Designing a minibinder against a DUF3617 family protein

The surface covered by this binder combined a sheet of strands, rich in hydrophobic side chains, with a methionine-bearing helix and loops carrying acidic and basic residues. It belonged to the target, a DUF3617 family protein from Vibrionaceae.

Target sequence: MTGLINKSVFTALILTSSHLHADSYDFKSGLWENSSTVEIIEIDAPPEVEKMMRSTFKKRMETETECYKSFASFLELDADQEFECKREIKRISASKVELEESCTGTDLTSKTVGEINLNGKTSTSTSTSEFETTFSDVLIKIKLKVVANGKYIGACN

Starting binder sequence: GKEELMEYSKKLATEVSKDFNGKLYKNAGNFNSKKVLAAIKQWVKDVFVLPELMKPLTKEEFDAVPEEVSQ

Co-folded model of the target and the binder:
Amino acid sequence: MTGLINKSVFTALILTSSHLHADSYDFKSGLWENSSTVEIIEIDAPPEVEKMMRSTFKKRMETETECYKSFASFLELDADQEFECKREIKRISASKVELEESCTGTDLTSKTVGEINLNGKTSTSTSTSEFETTFSDVLIKIKLKVVANGKYIGACN
Amino acid sequence: GKEELMEYSKKLATEVSKDFNGKLYKNAGNFNSKKVLAAIKQWVKDVFVLPELMKPLTKEEFDAVPEEVSQ
Repeated sequence: MTGLINKSVFTALILTSSHLHADSYDFKSGLWENSSTVEIIEIDAPPEVEKMMRSTFKKRMETETECYKSFASFLELDADQEFECKREIKRISASKVELEESCTGTDLTSKTVGEINLNGKTSTSTSTSEFETTFSDVLIKIKLKVVANGKYIGACN
Repeated sequence: GKEELMEYSKKLATEVSKDFNGKLYKNAGNFNSKKVLAAIKQWVKDVFVLPELMKPLTKEEFDAVPEEVSQ
């Protein structure tokens, strides 16, 4: 330290420390490739309706790409006027987030419990969602399990 | 006739399956919950109507419709 402008550089050290993990999460912003599988855990519906639900449901994995400016943008709820959702995000660590959510709309409610694990350029998550809806005075309940995986594949365009 | 009803029912179930599964897998893993809710709501409406449209079918014919769609 040859006595120059290092007093001003203390701000840079503070900024460097603050900016090492400014987003508080082990998540690299950019273009991600995501995939998921969905499993029906439970259907409570009239037998013919359940048959059609199971038959029109496909247990498959698809990949999608999406640009995320931050982990917060990964968790943003879509703008939609029909449903109101209350989402609680609990940060367990830089690498682990727990999610609880309840949503309501006309004749449809849901509750979701989920967990997201982050490892810089990769992510995994699991969640369980319960849906309740009434159609033609019949109460229908659906429980789904989702397992998702993501990986960073580059910068956003 | 019945044969036309079977073909129409299969076509409709195929469209329901494509629409629902496309929306579900695109949104469920990213916690796009409002889009998942919209997909579930439409799916329930669609699959609830299908058995009613298929009332003229025998049980055996009805059971065959979902199986072909799932392929």

All structures and binding outcomes here were computed by structure prediction, and none was measured.

The 71-residue binder had three helices. Helix 1 lay along target residues T56 to R60 and the nearby strands, helix 2 ran from the acidic loop around target D78 to target M52 and M53, and helix 3 rested near target K51. Each mutant carried one replacement and was compared with its parent, the best design up to that point. Residues belong to the binder unless marked as the target's.

The first replacement was V to E at position 47, and the predicted binding outcome was a large loss. In helix 2, V47 had rested against target M52 and M53. The mutant could not be placed reliably on the target, so its contacts were unknown. A likely explanation is the cost of taking a charged carboxylate out of water and setting it among methionines.

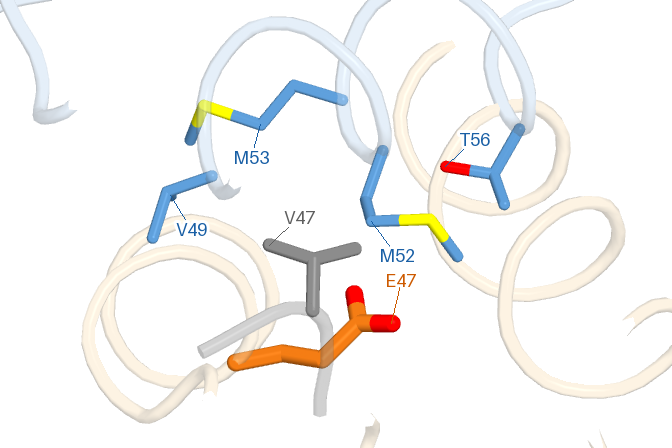
V to E at position 47, laid onto the parent's pose near target M52 and M53, with the old side chain gray, the new one orange and target residues blue. In every panel, a dashed line is a polar contact in that particular model; a bond that most other predictions lack is treated as absent in the text.

With P to V at position 66, predicted engagement with the target faded. The helix 3 proline had touched target K51, M52 and S55, whereas valine reached only K51. The binder also shifted, and S17 and N21 lost their hydrogen bonds to the backbone of target T56. That wider disturbance may have mattered more than the local change.

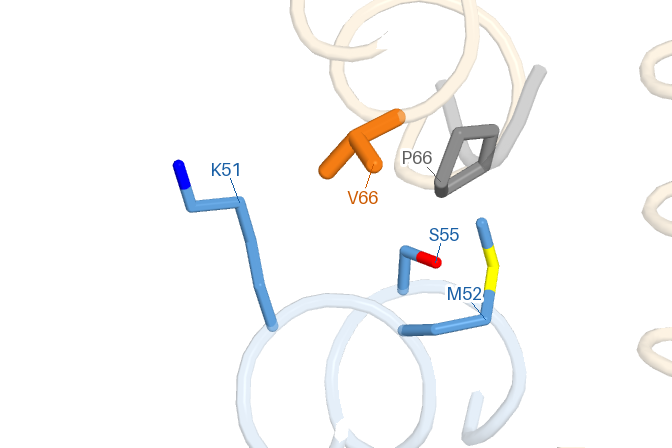
P to V at position 66, beside target K51, M52 and S55.

For K to R at position 26, the binding outlook was predicted to be neutral. Both side chains lay against target E64 from helix 1. One long, positive residue apparently served as well as another, and the parent was retained.

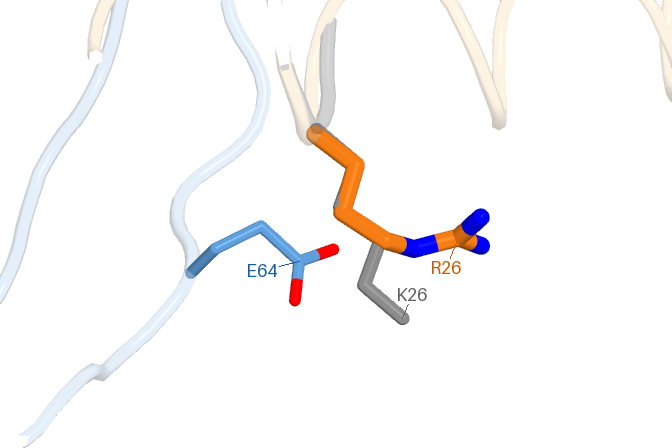
K to R at position 26, beside target E64.

Replacing S with H at position 33 brought a large loss in predicted binding. At the start of helix 2, serine had hydrogen bonded to target R87 and E101. Histidine kept the bond to target E101 and touched target L77 and C85, but lost the arginine. Neighboring K34 also lost its bond to the backbone of target D80. The ring was probably too bulky for a site that suited a small hydroxyl.

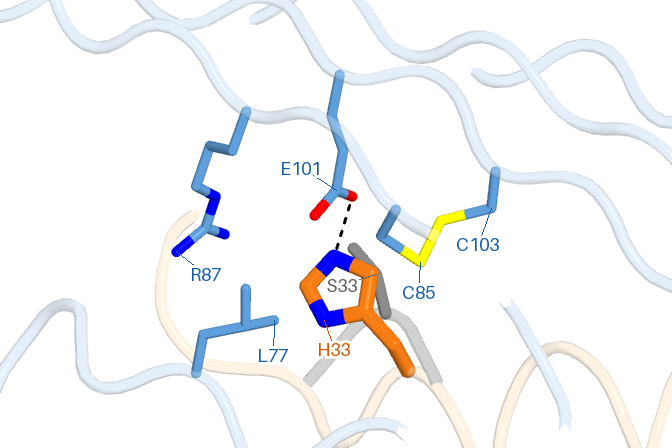
S to H at position 33, among target L77, C85, R87 and E101.

Modelled engagement weakened with S to Y at position 17. This helix 1 serine had hydrogen bonded to the backbone of target T56. Tyrosine leaned on target T56 and K58 without making that bond, suggesting that extra surface was a poor substitute for a well-placed hydroxyl.

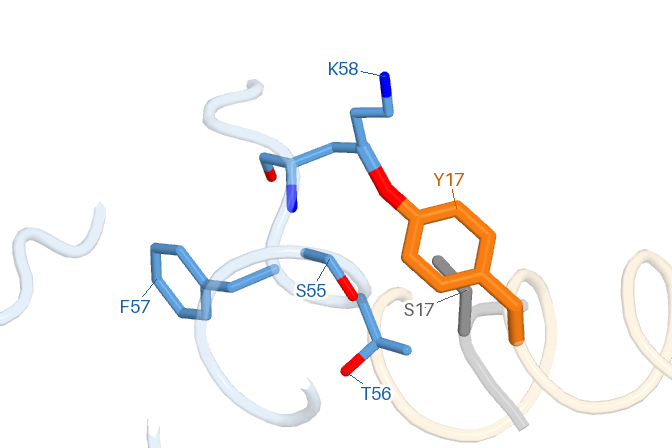
S to Y at position 17, beside target T56 and K58.

The computed outlook for W to Y at position 43 was strongly negative. From the middle of helix 2, tryptophan had contacted target M53 and I142 and hydrogen bonded to target T56. Tyrosine kept that bond and added one to the backbone of target M53, but no longer reached target I142. The binder moved, and N21 lost its bonds to the target backbone. The larger ring system seemed to provide a fit that hydrogen bonding alone could not.

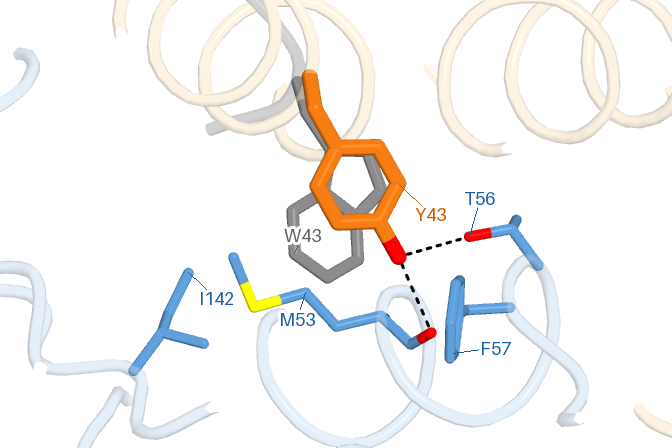
W to Y at position 43, among target M53, T56, F57 and I142.

The predicted result of K to E at position 35 was a loss. The helix 2 lysine had formed a salt bridge with target D78, while glutamate found no lasting partner. Next door, K34 lost its bonds to the backbone of target D80 and F83. Repulsion between the new carboxylate and this acidic loop was a plausible cause.

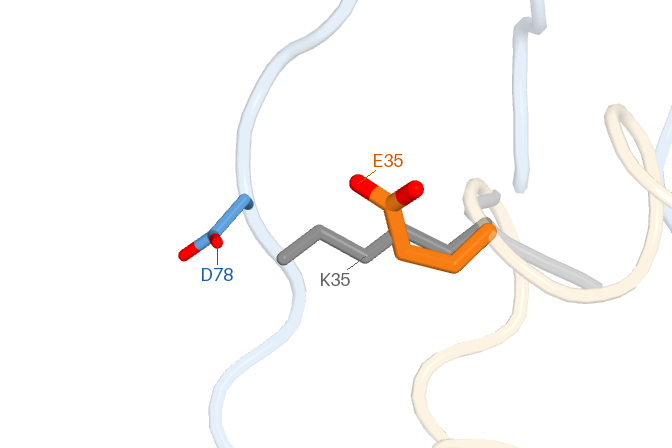
K to E at position 35, beside target D78.

With S to D at position 17, engagement was predicted to fall sharply. Aspartate touched target K58 and formed a salt bridge with target R60, but serine's bond to target T56 disappeared, as did the bonds from N21 to the target backbone. As with tyrosine here, new contacts apparently failed to repay the loss of the original hydrogen bonding.

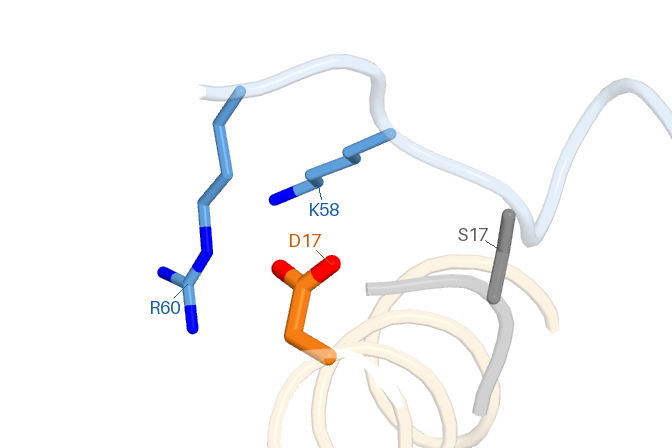
S to D at position 17, near target K58 and R60, with the parent laid onto the mutant's pose.

For A to Y at position 38, the binding prediction was much worse. The helix 2 alanine had only grazed target F83, and tyrosine settled against both E82 and F83 of the target. Over in helix 1, however, N21 and L24 lost contact with target F57. The local contacts did not explain the result, though the added bulk may have altered how the helices sat.

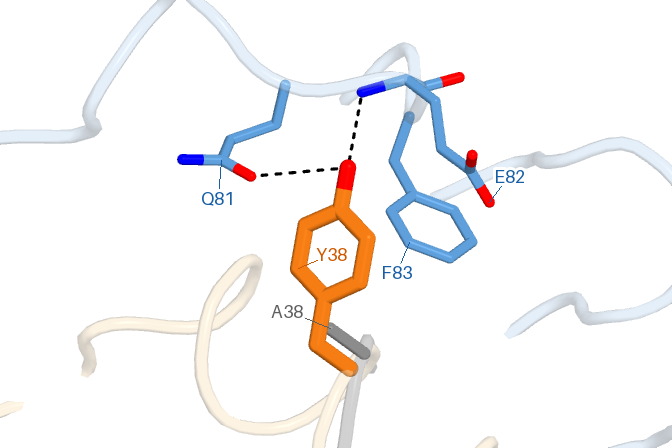
A to Y at position 38, beside target Q81, E82 and F83.

The computed outcome of F to L at position 48 was a large loss. From helix 2, phenylalanine had filled a mostly hydrophobic patch formed by target V49, F135, S136, V138 and I140. Leucine no longer reached target S136 or V138, and the binder changed position. Being hydrophobic was apparently not enough without the ring's length and flat shape.

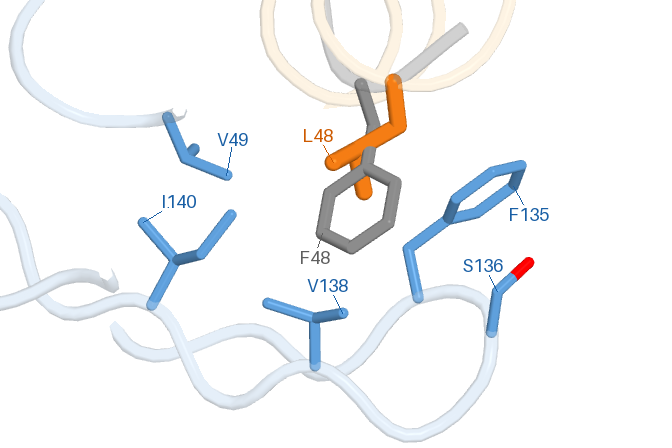
F to L at position 48, among target V49, F135, V138 and I140.

Predicted engagement dropped steeply with W to N at position 43. Where tryptophan had spanned target M53, T56 and I142, the mutant gave no dependable arrangement to inspect. Asparagine can hydrogen bond but offers little nonpolar surface. Together with the tyrosine mutant, this pointed to a need for tryptophan's broad ring.

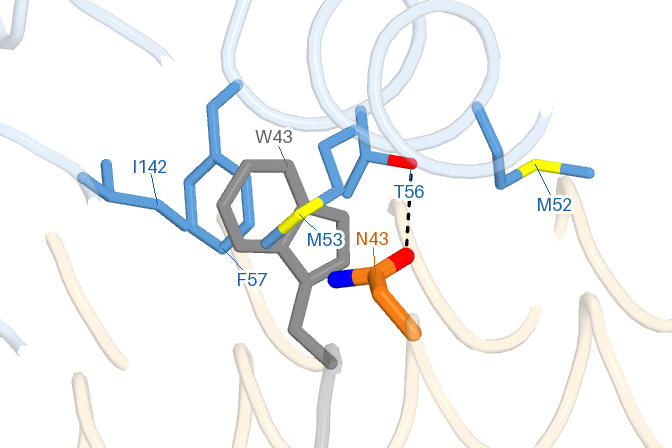
W to N at position 43, with target M53, T56, F57 and I142.

For G to N at position 22, the predicted binding outlook was positive. Glycine had scarcely reached target R60, whereas asparagine hydrogen bonded to it. That bond may have helped, but so might the removal of a flexible glycine from helix 1, since glycine tends to destabilize helices. This mutant became the parent.

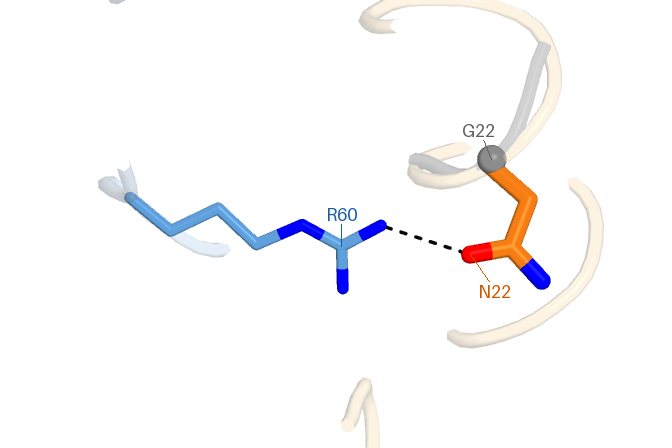
G to N at position 22, beside target R60.

Against the new parent, S to A at position 70 was predicted to be a wash. Neither residue made a persistent target contact from the end of helix 3, so there was probably little to gain or lose. Serine stayed.

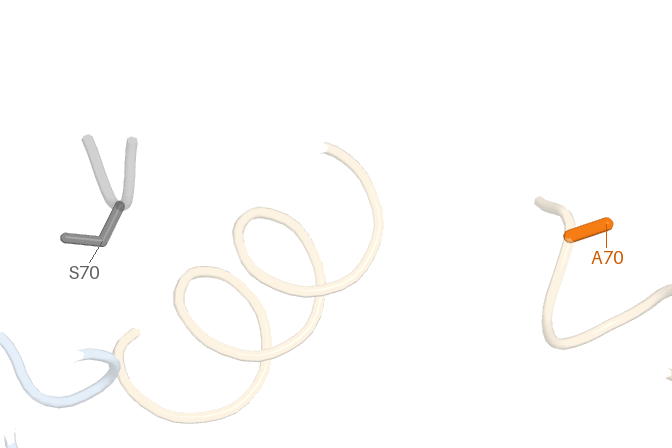
S to A at position 70, with the parent laid onto the mutant's pose and no target residue near enough to draw.

Modelled engagement held steady with N to H at position 22. Histidine only brushed target R60 and E62, giving up asparagine's hydrogen bond at no evident cost. This suggested that the earlier gain owed more to replacing glycine than to that particular bond. The parent kept N22.

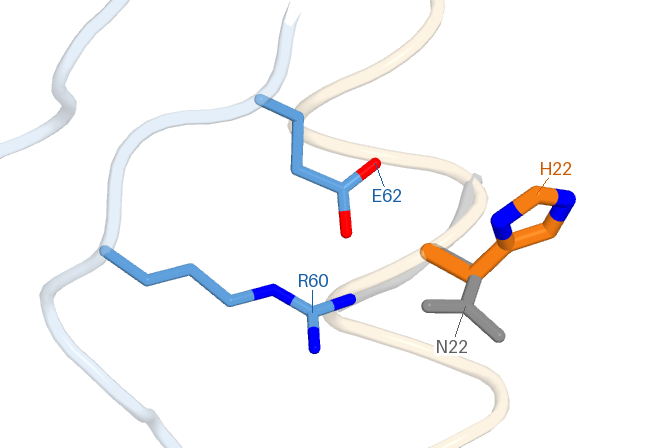
N to H at position 22, beside target R60 and E62.

The outlook for L to Y at position 24 was predicted to be far poorer. The helix 1 leucine had nestled against target V38 and F57. Tyrosine exchanged target F57 for target F131 and L144, while adjacent Y25 lost its contacts with target S36 and T37 and its bond to the backbone of target V38. The larger side chain probably pushed its neighbor away from that strand.

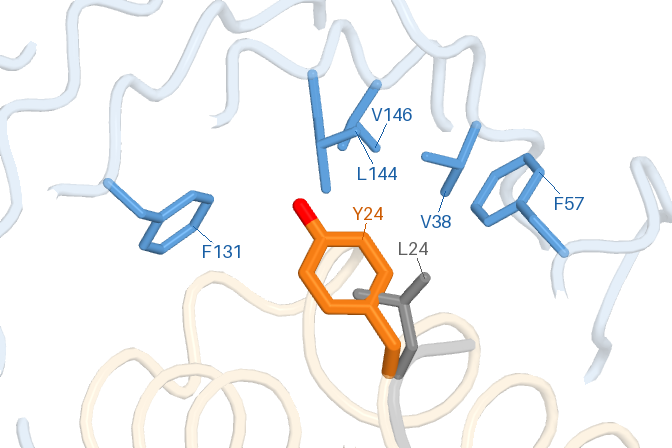
L to Y at position 24, among target V38, F57, F131 and L144.

Replacing F with M at position 31 gave a gain in predicted binding. From the loop between helices 1 and 2, phenylalanine had touched target F74, L99, I116, S125 and S127. Methionine kept target F74 and L99, along with the bond from its own backbone to target R87. Elsewhere, K41 gained a bond to the backbone of target T106, and V44 met target M53. The flexible side chain may have let helix 2 settle better despite touching less itself. M31 was carried forward with N22.

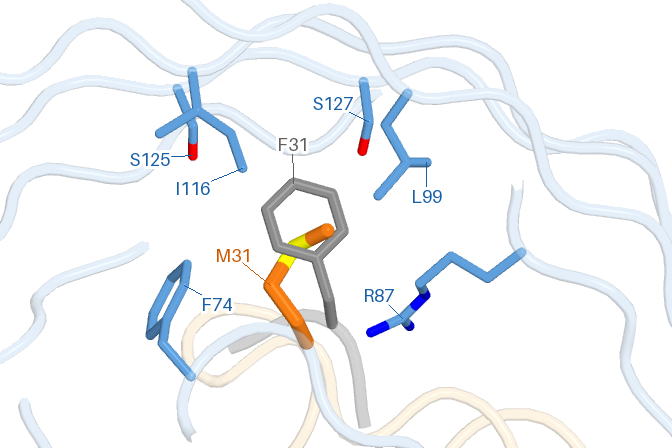
F to M at position 31, among target F74, R87, L99 and I116.

With N to M at position 30, computed engagement declined. In the parent, this loop asparagine had hydrogen bonded to target N34. Methionine lay against target N34 and E66 without that bond, and a nonpolar side chain was probably a poor match for such polar neighbors.

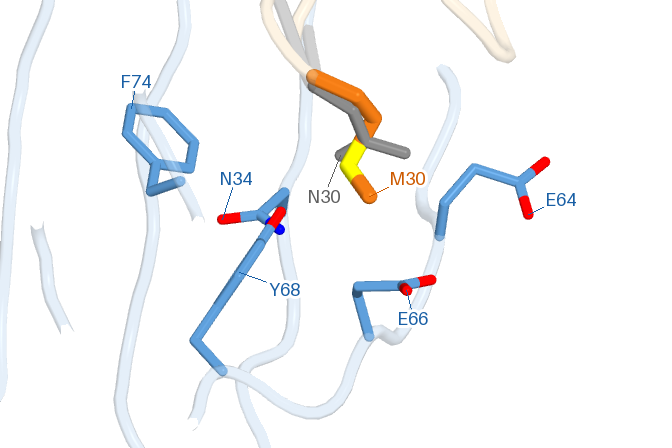
N to M at position 30, near target N34, E66 and Y68.

For G to A at position 29, the modelled outlook was negative. Glycine had skimmed target N34, S36 and A148, and alanine added only faint contacts with target S35 and F74. Far away, D63 lost a salt bridge with target K51. The local contacts offered no clear explanation, but glycine permits backbone angles that alanine resists, and this loop may have needed them.

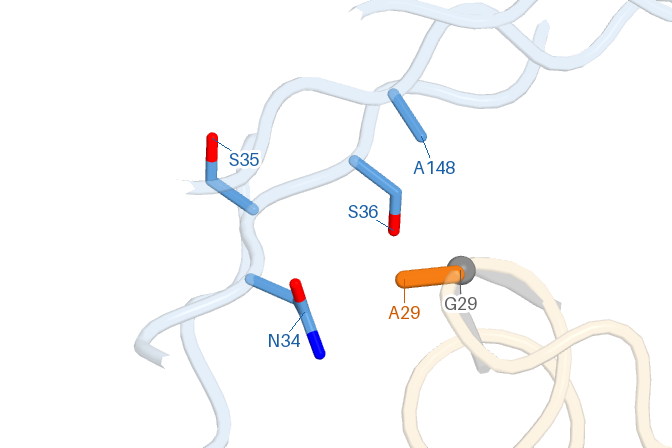
G to A at position 29, near target N34, S35, S36 and A148.

The predicted outcome of P to A at position 66 was a gain. Proline had contacted target K51 and M52, and alanine kept only the lysine, which F62 now touched too. Valine at this position had also kept only target K51 yet fared worse, so that contact could not explain the difference. Alanine is smaller and suits helices better than branched valine, which may have mattered, although the two were tried in different parents. The replacement was kept.

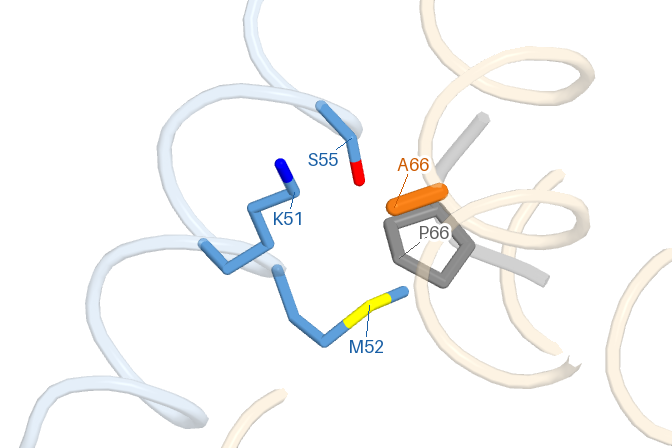
P to A at position 66, beside target K51, M52 and S55.

The best design overall combined G to N at position 22, F to M at position 31 and P to A at position 66. It was predicted to bind far better than the starting design, and its interface was modelled with confidence.

Final binder sequence: GKEELMEYSKKLATEVSKDFNNKLYKNAGNMNSKKVLAAIKQWVKDVFVLPELMKPLTKEEFDAVAEEVSQ

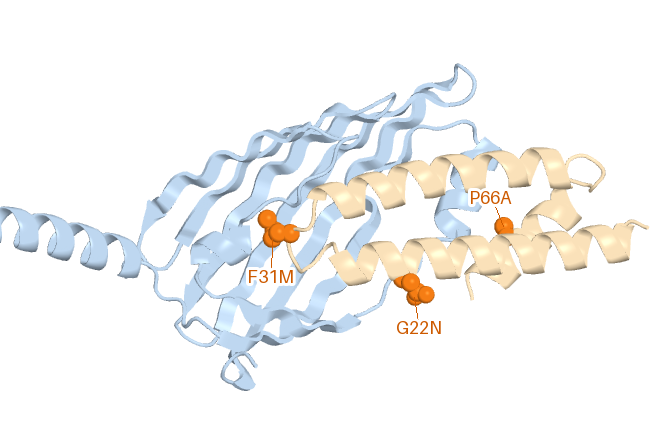
The whole final complex, with the target pale blue, the binder pale orange and the changed side chains N22, M31 and A66 as orange spheres.

Taken together, the predictions favored a hydrophobic center on helix 2, with tryptophan at position 43 against target M53 and I142, a nonpolar valine at 47 against the target's methionines, and phenylalanine at 48 reaching target V138 and I140. Around that center they favored precise polar contacts: small serines at 17 and 33, asparagine at 30, and a positive charge at 35 facing target D78. N21, Y25 and K34 were never replaced, but their bonds to the target backbone often disappeared in poorer mutants and appeared worth protecting.

The predictions also favored leucine at 24, methionine at 31, alanine at 66, and asparagine or histidine over glycine at helical position 22, while preferring glycine at loop position 29. They disfavored acidic residues at 17, 35 and 47, smaller side chains at 43 and 48, and bulky rings at 17, 24, 33 and 38, even where those rings made new contacts.